# Side-chain edits in a minibinder against the ATP synthase epsilon chain

The binder covered a surface made mostly of beta strands and their adjoining loops on the ATP synthase epsilon chain from Mycoplasmatota. This surface mixed nonpolar side chains with polar and charged ones, and the 81-residue minibinder met it with strands of its own. All structures and binding outcomes described here were computed, and none was measured.

Target sequence: MKISVVTPHGELYNEDIDYVVVSSKMNGEFAILKDHIPIISSIDVGYVKMVRDEKELFTVVINGVVEHSNNIVNVIAQEAHVGLSKTSALDHLNTVREERLAENKRRNVDFAKAERELKKNIKDAKAGKM

Starting binder sequence: DNYYKKYVFVKKEEDEDGEIILKVIIFKFKNGTYLVIWIYKDKDGKVLEIEVFVFTKKNGKIVAKEVDEKDAPKKYKIKLN

Predicted structure:
């Protein structure tokens, strides 16, 4: 069985695996083994445990989806991190997400200023002193 | 519609400036393509961020591409609500 982990920033993981365990706050926990029926599940905050040769890796997922069909698992997430521990990866992802949200708030304030200035420039042009 | 499944979930998040509402819309198309929309709003409904990405399969690998939010409804024949 193969797994792909992809975010808007690119592919984080693409390997052969034996099985996965999906856990999320919204959907609980379930396993996907070889030849499992097709399934798709949303993940608000959670992880995908990936097992190969009795070794475990974790994909921590924020705001995404996991899908399986024909022994191919696709994980598509807004934020994701592949690591040995679900705790350290989750802390890292929360920090990255908080910084992105703060930056977007600053951009939205700057856009509002630019729009106000554009409206002022149009008004000044119409009132031009001839 | 060209998609065979649509998933929507909404969650609230808090930061130091107040409540933020996230809406995630996921479309799965019959050709294996995903279209995913992440929409962040403040408590007053002001949009803080919209991200639209299409994920397509090329030879067993998934490739992500950003899509302009204004173009997605026409290009993929979808509704953002």

Each variant was made from the best design so far and compared with it.

## The binder's strands and a connecting loop

The first edit, F55Y, added a hydroxyl to binder Phe55, which lay in the fourth strand against target Val6, Thr7, Pro8 and Ile76. It was predicted to destabilize the complex greatly. The binder shifted, and both its Tyr55 and its Trp38 were left out of contact with target Pro8. This largely nonpolar patch probably had little room for an added polar group.

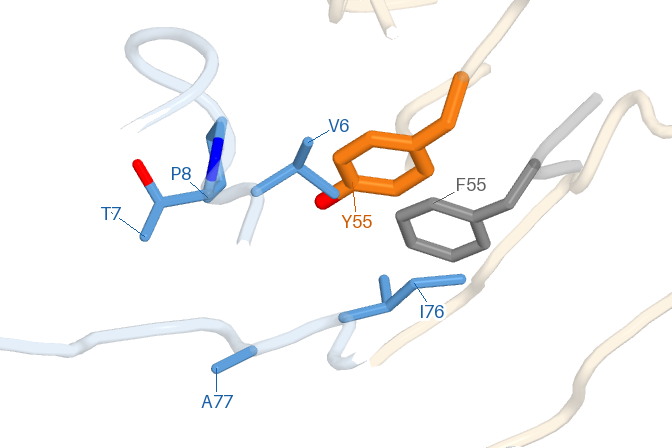
F55Y is shown with the old side chain in gray, the new one in orange, and target Val6, Thr7, Pro8, Ile76 and Ala77 in blue. Here and below, any dashes link polar atoms that lie close in one sampled model; the discussion ignores those that don't recur across predictions.

D17A removed the charge of binder Asp17, a loop residue with no lasting target contact. The predicted stability was essentially unchanged. Ala17 reached target Lys105, but a methyl group on a loop presumably buried too little surface to matter.

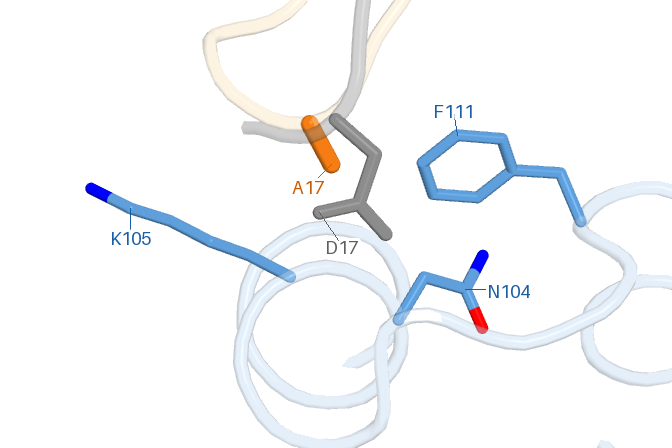
D17A is shown near target Asn104, Lys105 and Phe111, with the old binder overlaid on the new pose.

In the second strand, I26H replaced binder Ile26, which rested against target Val65. The edit was expected neither to help nor to hurt. His26 still touched Val65 in a shifted pose, suggesting that a more polar ring could supply similar packing.

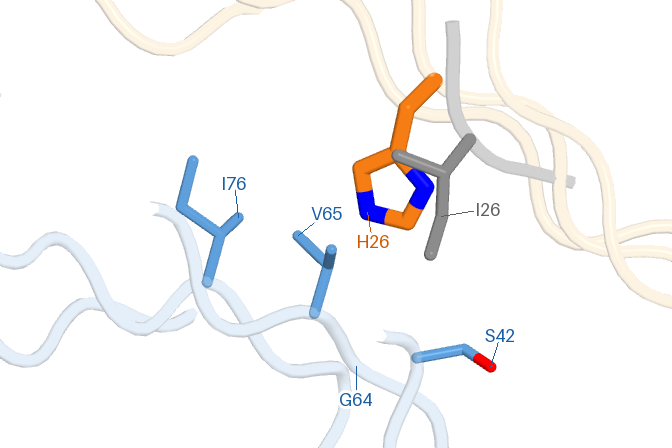
I26H is shown with target Ser42, Gly64, Val65 and Ile76.

F9I exchanged the ring of binder Phe9, which met target Ser42 from the first strand, for a branched aliphatic side chain. This was expected to hurt. Ile9 still touched Ser42, but binder Leu22 lost its contact with target Asn63. The flat ring may have supported neighboring packing in a way that isoleucine could not.

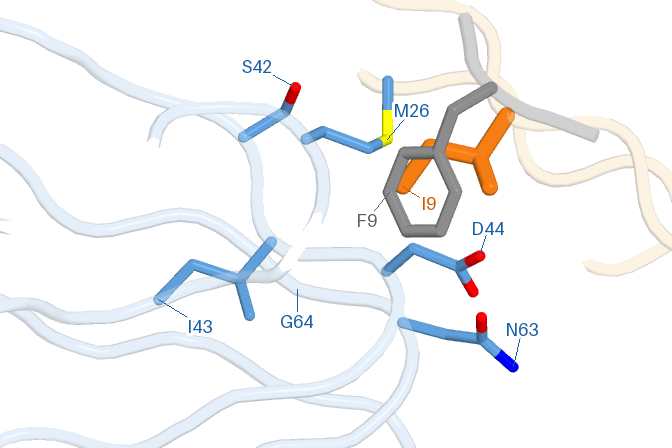
F9I is shown beside target Met26, Ser42, Asp44 and Asn63.

## Around target Gln78

Y40L removed the phenol of binder Tyr40, a third-strand residue hydrogen bonded to target Gln78. The variant was predicted to destabilize the complex. Leu40 touched target Leu101 instead, and the binder moved, gaining a salt bridge to target Glu115 but loosening its hold around target Thr7 and Pro8. The cost probably came from this rearrangement together with leucine's inability to hydrogen bond through its side chain.

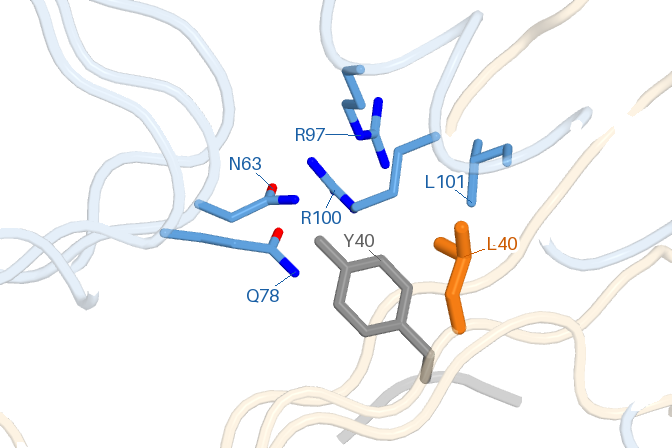
Y40L is shown with target Asn63, Gln78, Arg97, Arg100 and Leu101.

On the same strand, W38F shrank binder Trp38, which touched target Pro8, Ala77 and Gln78 and hydrogen bonded to the backbone of target Asn63. Little change in stability was predicted. Phe38 kept only the Gln78 contact, and binder Glu51 lost its hydrogen bond to that residue. A new salt bridge between binder Glu49 and target Arg107 may have compensated in the shifted pose.

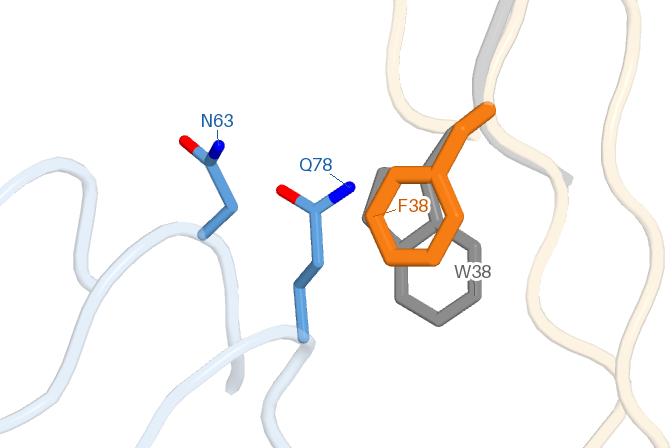
W38F is shown with target Asn63 and Gln78, with the old binder superposed on the new pose.

V24L+E51R enlarged binder Val24, which had no persistent target contact from the second strand, and reversed the charge of binder Glu51, a fourth-strand hydrogen-bond partner of target Gln78. Together the edits were expected to hurt. The pose changed, with Leu24 reaching target Ser42 and Arg51 lying close to target Arg100. Repulsion between the arginines was a plausible cause, although neither edit was tested alone.

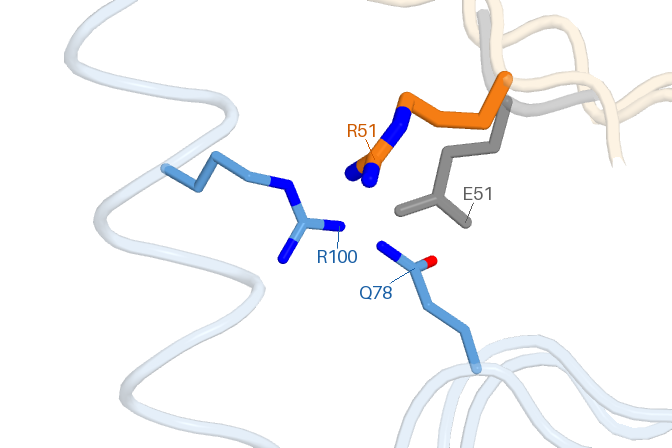
E51R is shown with target Gln78 and Arg100, with the old binder overlaid on the new pose.

W38N put a small amide in place of binder Trp38, whose indole reached target Pro8, Asn63, Ala77 and Gln78. The predicted effect was neutral. Asn38 touched only Gln78, and binder Tyr40 lost its hydrogen bond there, while the shifted binder again paired its Glu49 with target Arg107. Both replacements suggested that the indole was dispensable when the binder could settle into other contacts.

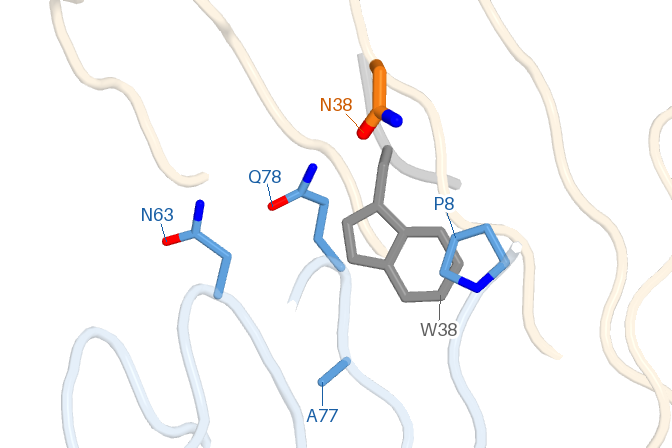
W38N is shown among target Pro8, Asn63, Ala77 and Gln78.

## The binder's first strand and outlying contacts

K11T+V47N shortened binder Lys11, which touched target Asp44 and hydrogen bonded to target Asn63, and altered binder Val47, a loop residue without a regular target partner. The complex was predicted to be about as stable as before, so the starting design remained the best so far. Thr11 kept the Asp44 contact, and Asn47 found no partner. The lysine's hydrogen bond therefore appeared to contribute little.

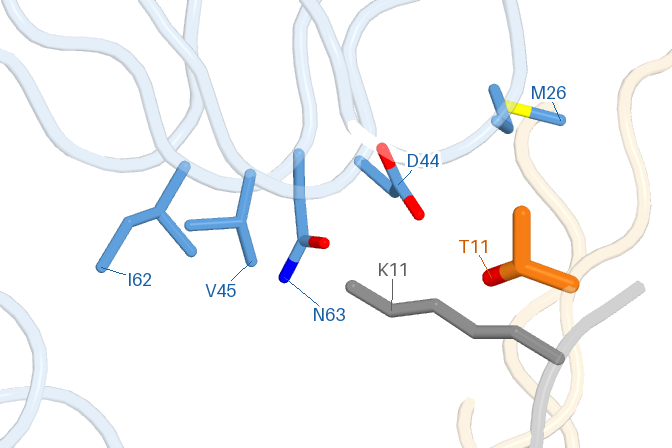
K11T is shown with target Met26, Asp44, Val45 and Asn63.

K11F placed an aromatic ring at the same first-strand position, where the lysine had met target Asp44 and Asn63. It was predicted to stabilize the complex and was carried forward. Phe11 lay against target Met26, Ser42, Asp44 and Asn63. In the adjusted pose, binder Phe9 reached target Ile40, and binder Ile37 and Lys41 met target Leu118 and Glu115, respectively. The broad ring probably covered this patch more fully than lysine or threonine had.

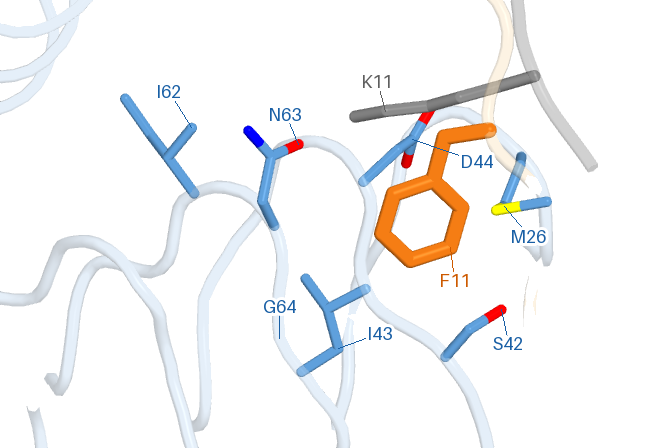
K11F is shown with target Met26, Ser42, Ile43, Asp44 and Asn63.

In the design carrying K11F, Pro73 in the binder's helix touched target Leu118 and Asn121. Replacing it through P73I was expected to hurt. Ile73 held no lasting contact, the binder moved, and salt bridges disappeared between binder Glu13 and target Arg97 and from binder Asp15 and Asp17 to target Lys105. The compact, rigid proline may have helped to hold that arrangement.

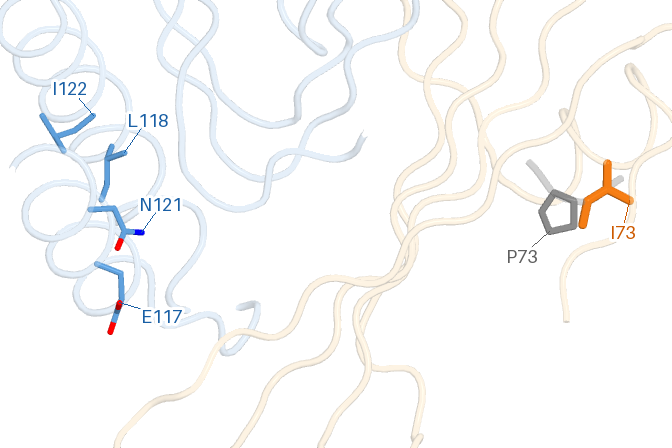
P73I is shown with target Glu117, Leu118, Asn121 and Ile122.

E13K reversed the charge of binder Glu13, the first-strand residue paired with target Arg97. This edit was expected to help, and it joined K11F in the best design so far. Lys13 hydrogen bonded to target Asn63 in a new pose, where binder Phe11 also reached target Ile43 and binder Glu49 met target Arg106 and the Arg107 backbone. These gains apparently outweighed the lost salt bridges to target Arg97 and Lys105. A positive charge may also have suited nearby target Asp44.

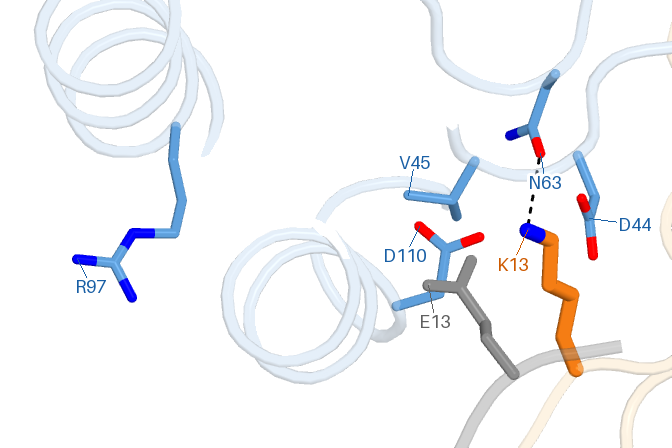
E13K is shown with target Asp44, Val45, Asn63, Arg97 and Asp110.

D15M+F53Y changed binder Asp15, a loop residue that paired with target Arg106 and touched target Val109, along with binder Phe53, which rested on target Pro8. No appreciable change in stability was predicted, and the pair was not kept. Met15 met target Glu98 and Leu101, while Tyr53 stayed on Pro8. As the pose shifted, binder Tyr40 gained packing and binder Tyr34 and Glu49 lost contacts, so gains and losses may have cancelled.

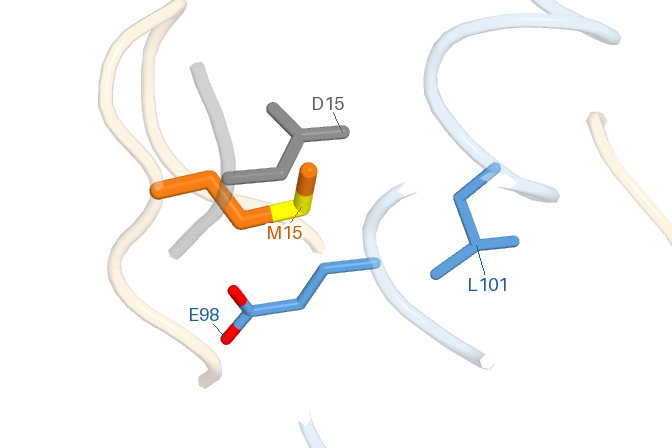
D15M is shown with target Glu98 and Leu101, with the old binder superposed on the new pose.

F9L replaced binder Phe9, which by now touched target Ile40, Ser42 and Val65. The edit was predicted to destabilize the complex severely. Leu9 kept Ser42 and Val65 but missed Ile40, and packing was lost from binder Phe11, Tyr34 and Trp38 to target Asn63, Glu67 and Ala77, respectively. Taken with F9I, this suggested that the position needed the ring's size and shape as well as its hydrophobicity.

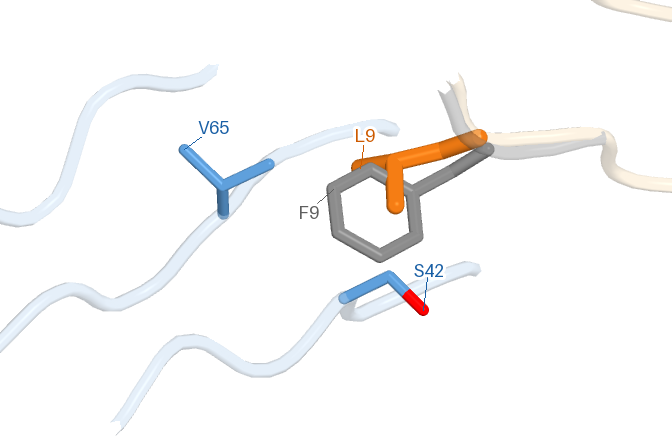
F9L is shown with target Ser42 and Val65, with the old binder overlaid on the new pose.

## The binder's fourth and fifth strands

K12E+I62W reversed the charge of binder Lys12, which had no stable target contact, and enlarged binder Ile62, which touched target Val6 from the fifth strand. The pair was predicted to stabilize the complex, and both edits were kept. Trp62 lay against target Val6 and Glu11, hydrogen bonded to target Ser4 and used its backbone to bond with Glu11. Binder Tyr34 gained a contact with target Asn74, while binder Glu49 lost those it had acquired with E13K. Because Glu12 stayed out of contact, the indole's wider coverage was the likelier explanation, but no variant separated the edits.

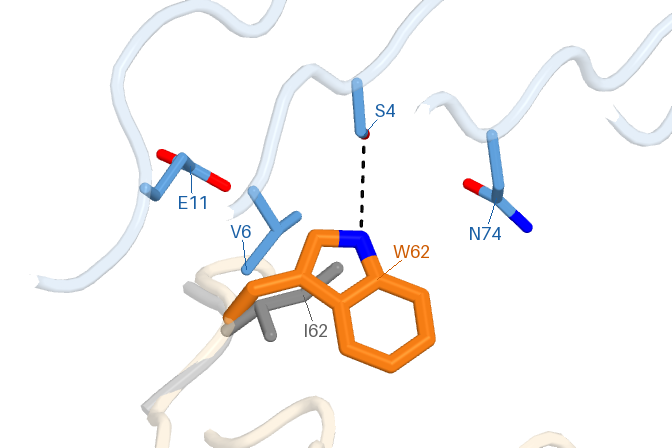
I62W is shown with target Ser4, Val6, Glu11 and Asn74.

E49D shortened binder Glu49, which formed a salt bridge from the fourth strand to target Arg107. It was expected to make little difference and was not retained. The pose shifted and Asp49 had no consistent partner, suggesting that the salt bridge added little in this design.

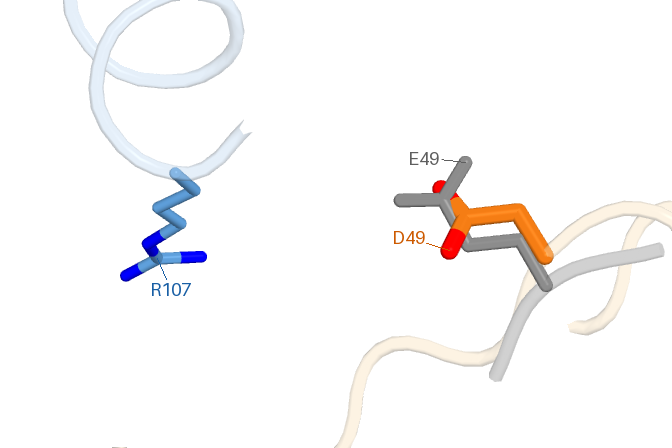
E49D is shown with target Arg107.

F53Y, this time alone, added a hydroxyl to binder Phe53 where it rested on target Pro8. Predicted stability stayed about level, and phenylalanine was retained. Tyr53 preserved the Pro8 contact despite some movement of the binder. Unlike binder position 55, this site seemed able to accommodate the hydroxyl.

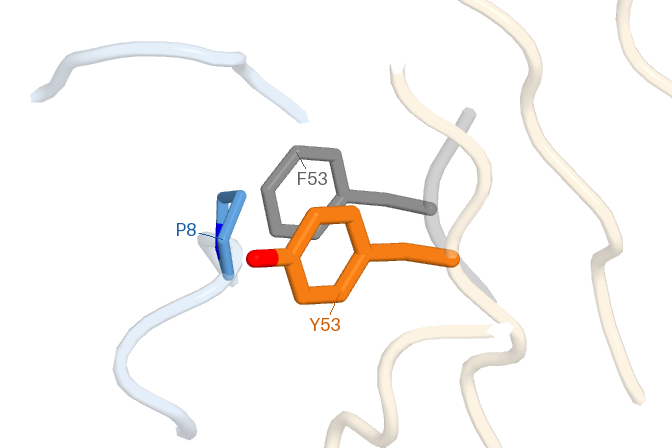
F53Y is shown beside target Pro8.

## The interface as a whole

The best design overall carried K11F+K12E+E13K+I62W. Together these edits were predicted to stabilize the complex greatly relative to the start, and the interface was modelled with confidence.

Final binder sequence: DNYYKKYVFVFEKEDEDGEIILKVIIFKFKNGTYLVIWIYKDKDGKVLEIEVFVFTKKNGKWVAKEVDEKDAPKKYKIKLN

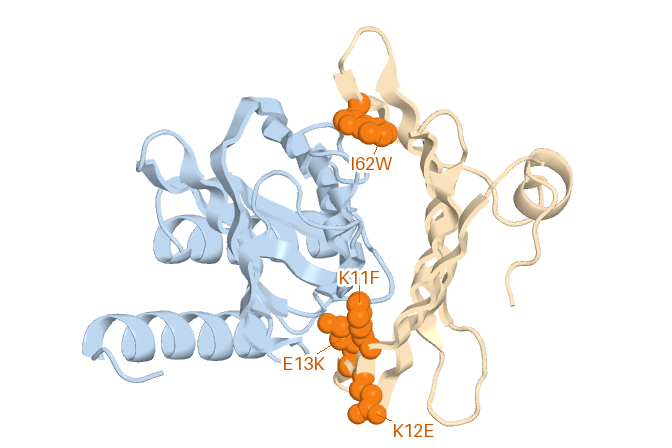
The whole final complex is shown with the target in pale blue, the binder in pale orange and the side chains that differ from the start as orange spheres.

The predictions favored aromatic coverage at both ends of the target surface. Binder Phe9 and Phe11 covered the region around target Ile40, Ser42 and Met26, while binder Phe55 fitted against target Val6, Thr7, Pro8 and Ile76. Binder Trp62, favored in combination with Glu12, extended that coverage to target Ser4 and Glu11. Near target Asn63 and Gln78, the preferred binder side chains could form hydrogen bonds: lysine at 13, tyrosine at 40 and, less certainly, glutamate at 51. Binder Lys28 and Tyr34 engaged target Glu67 but were never edited, so their importance was untested.

The predictions argued against aliphatic replacements at binder positions 9 and 40, a hydroxyl at 55, isoleucine in place of Pro73 and, tentatively, a positive charge near target Arg100. Binder positions 17, 26, 38, 49 and 53 tolerated the replacements tried without a predicted gain. Overall, the modelled complex favored well-fitted rings and polar contacts on the target's strands, whereas several outlying salt bridges could be given up.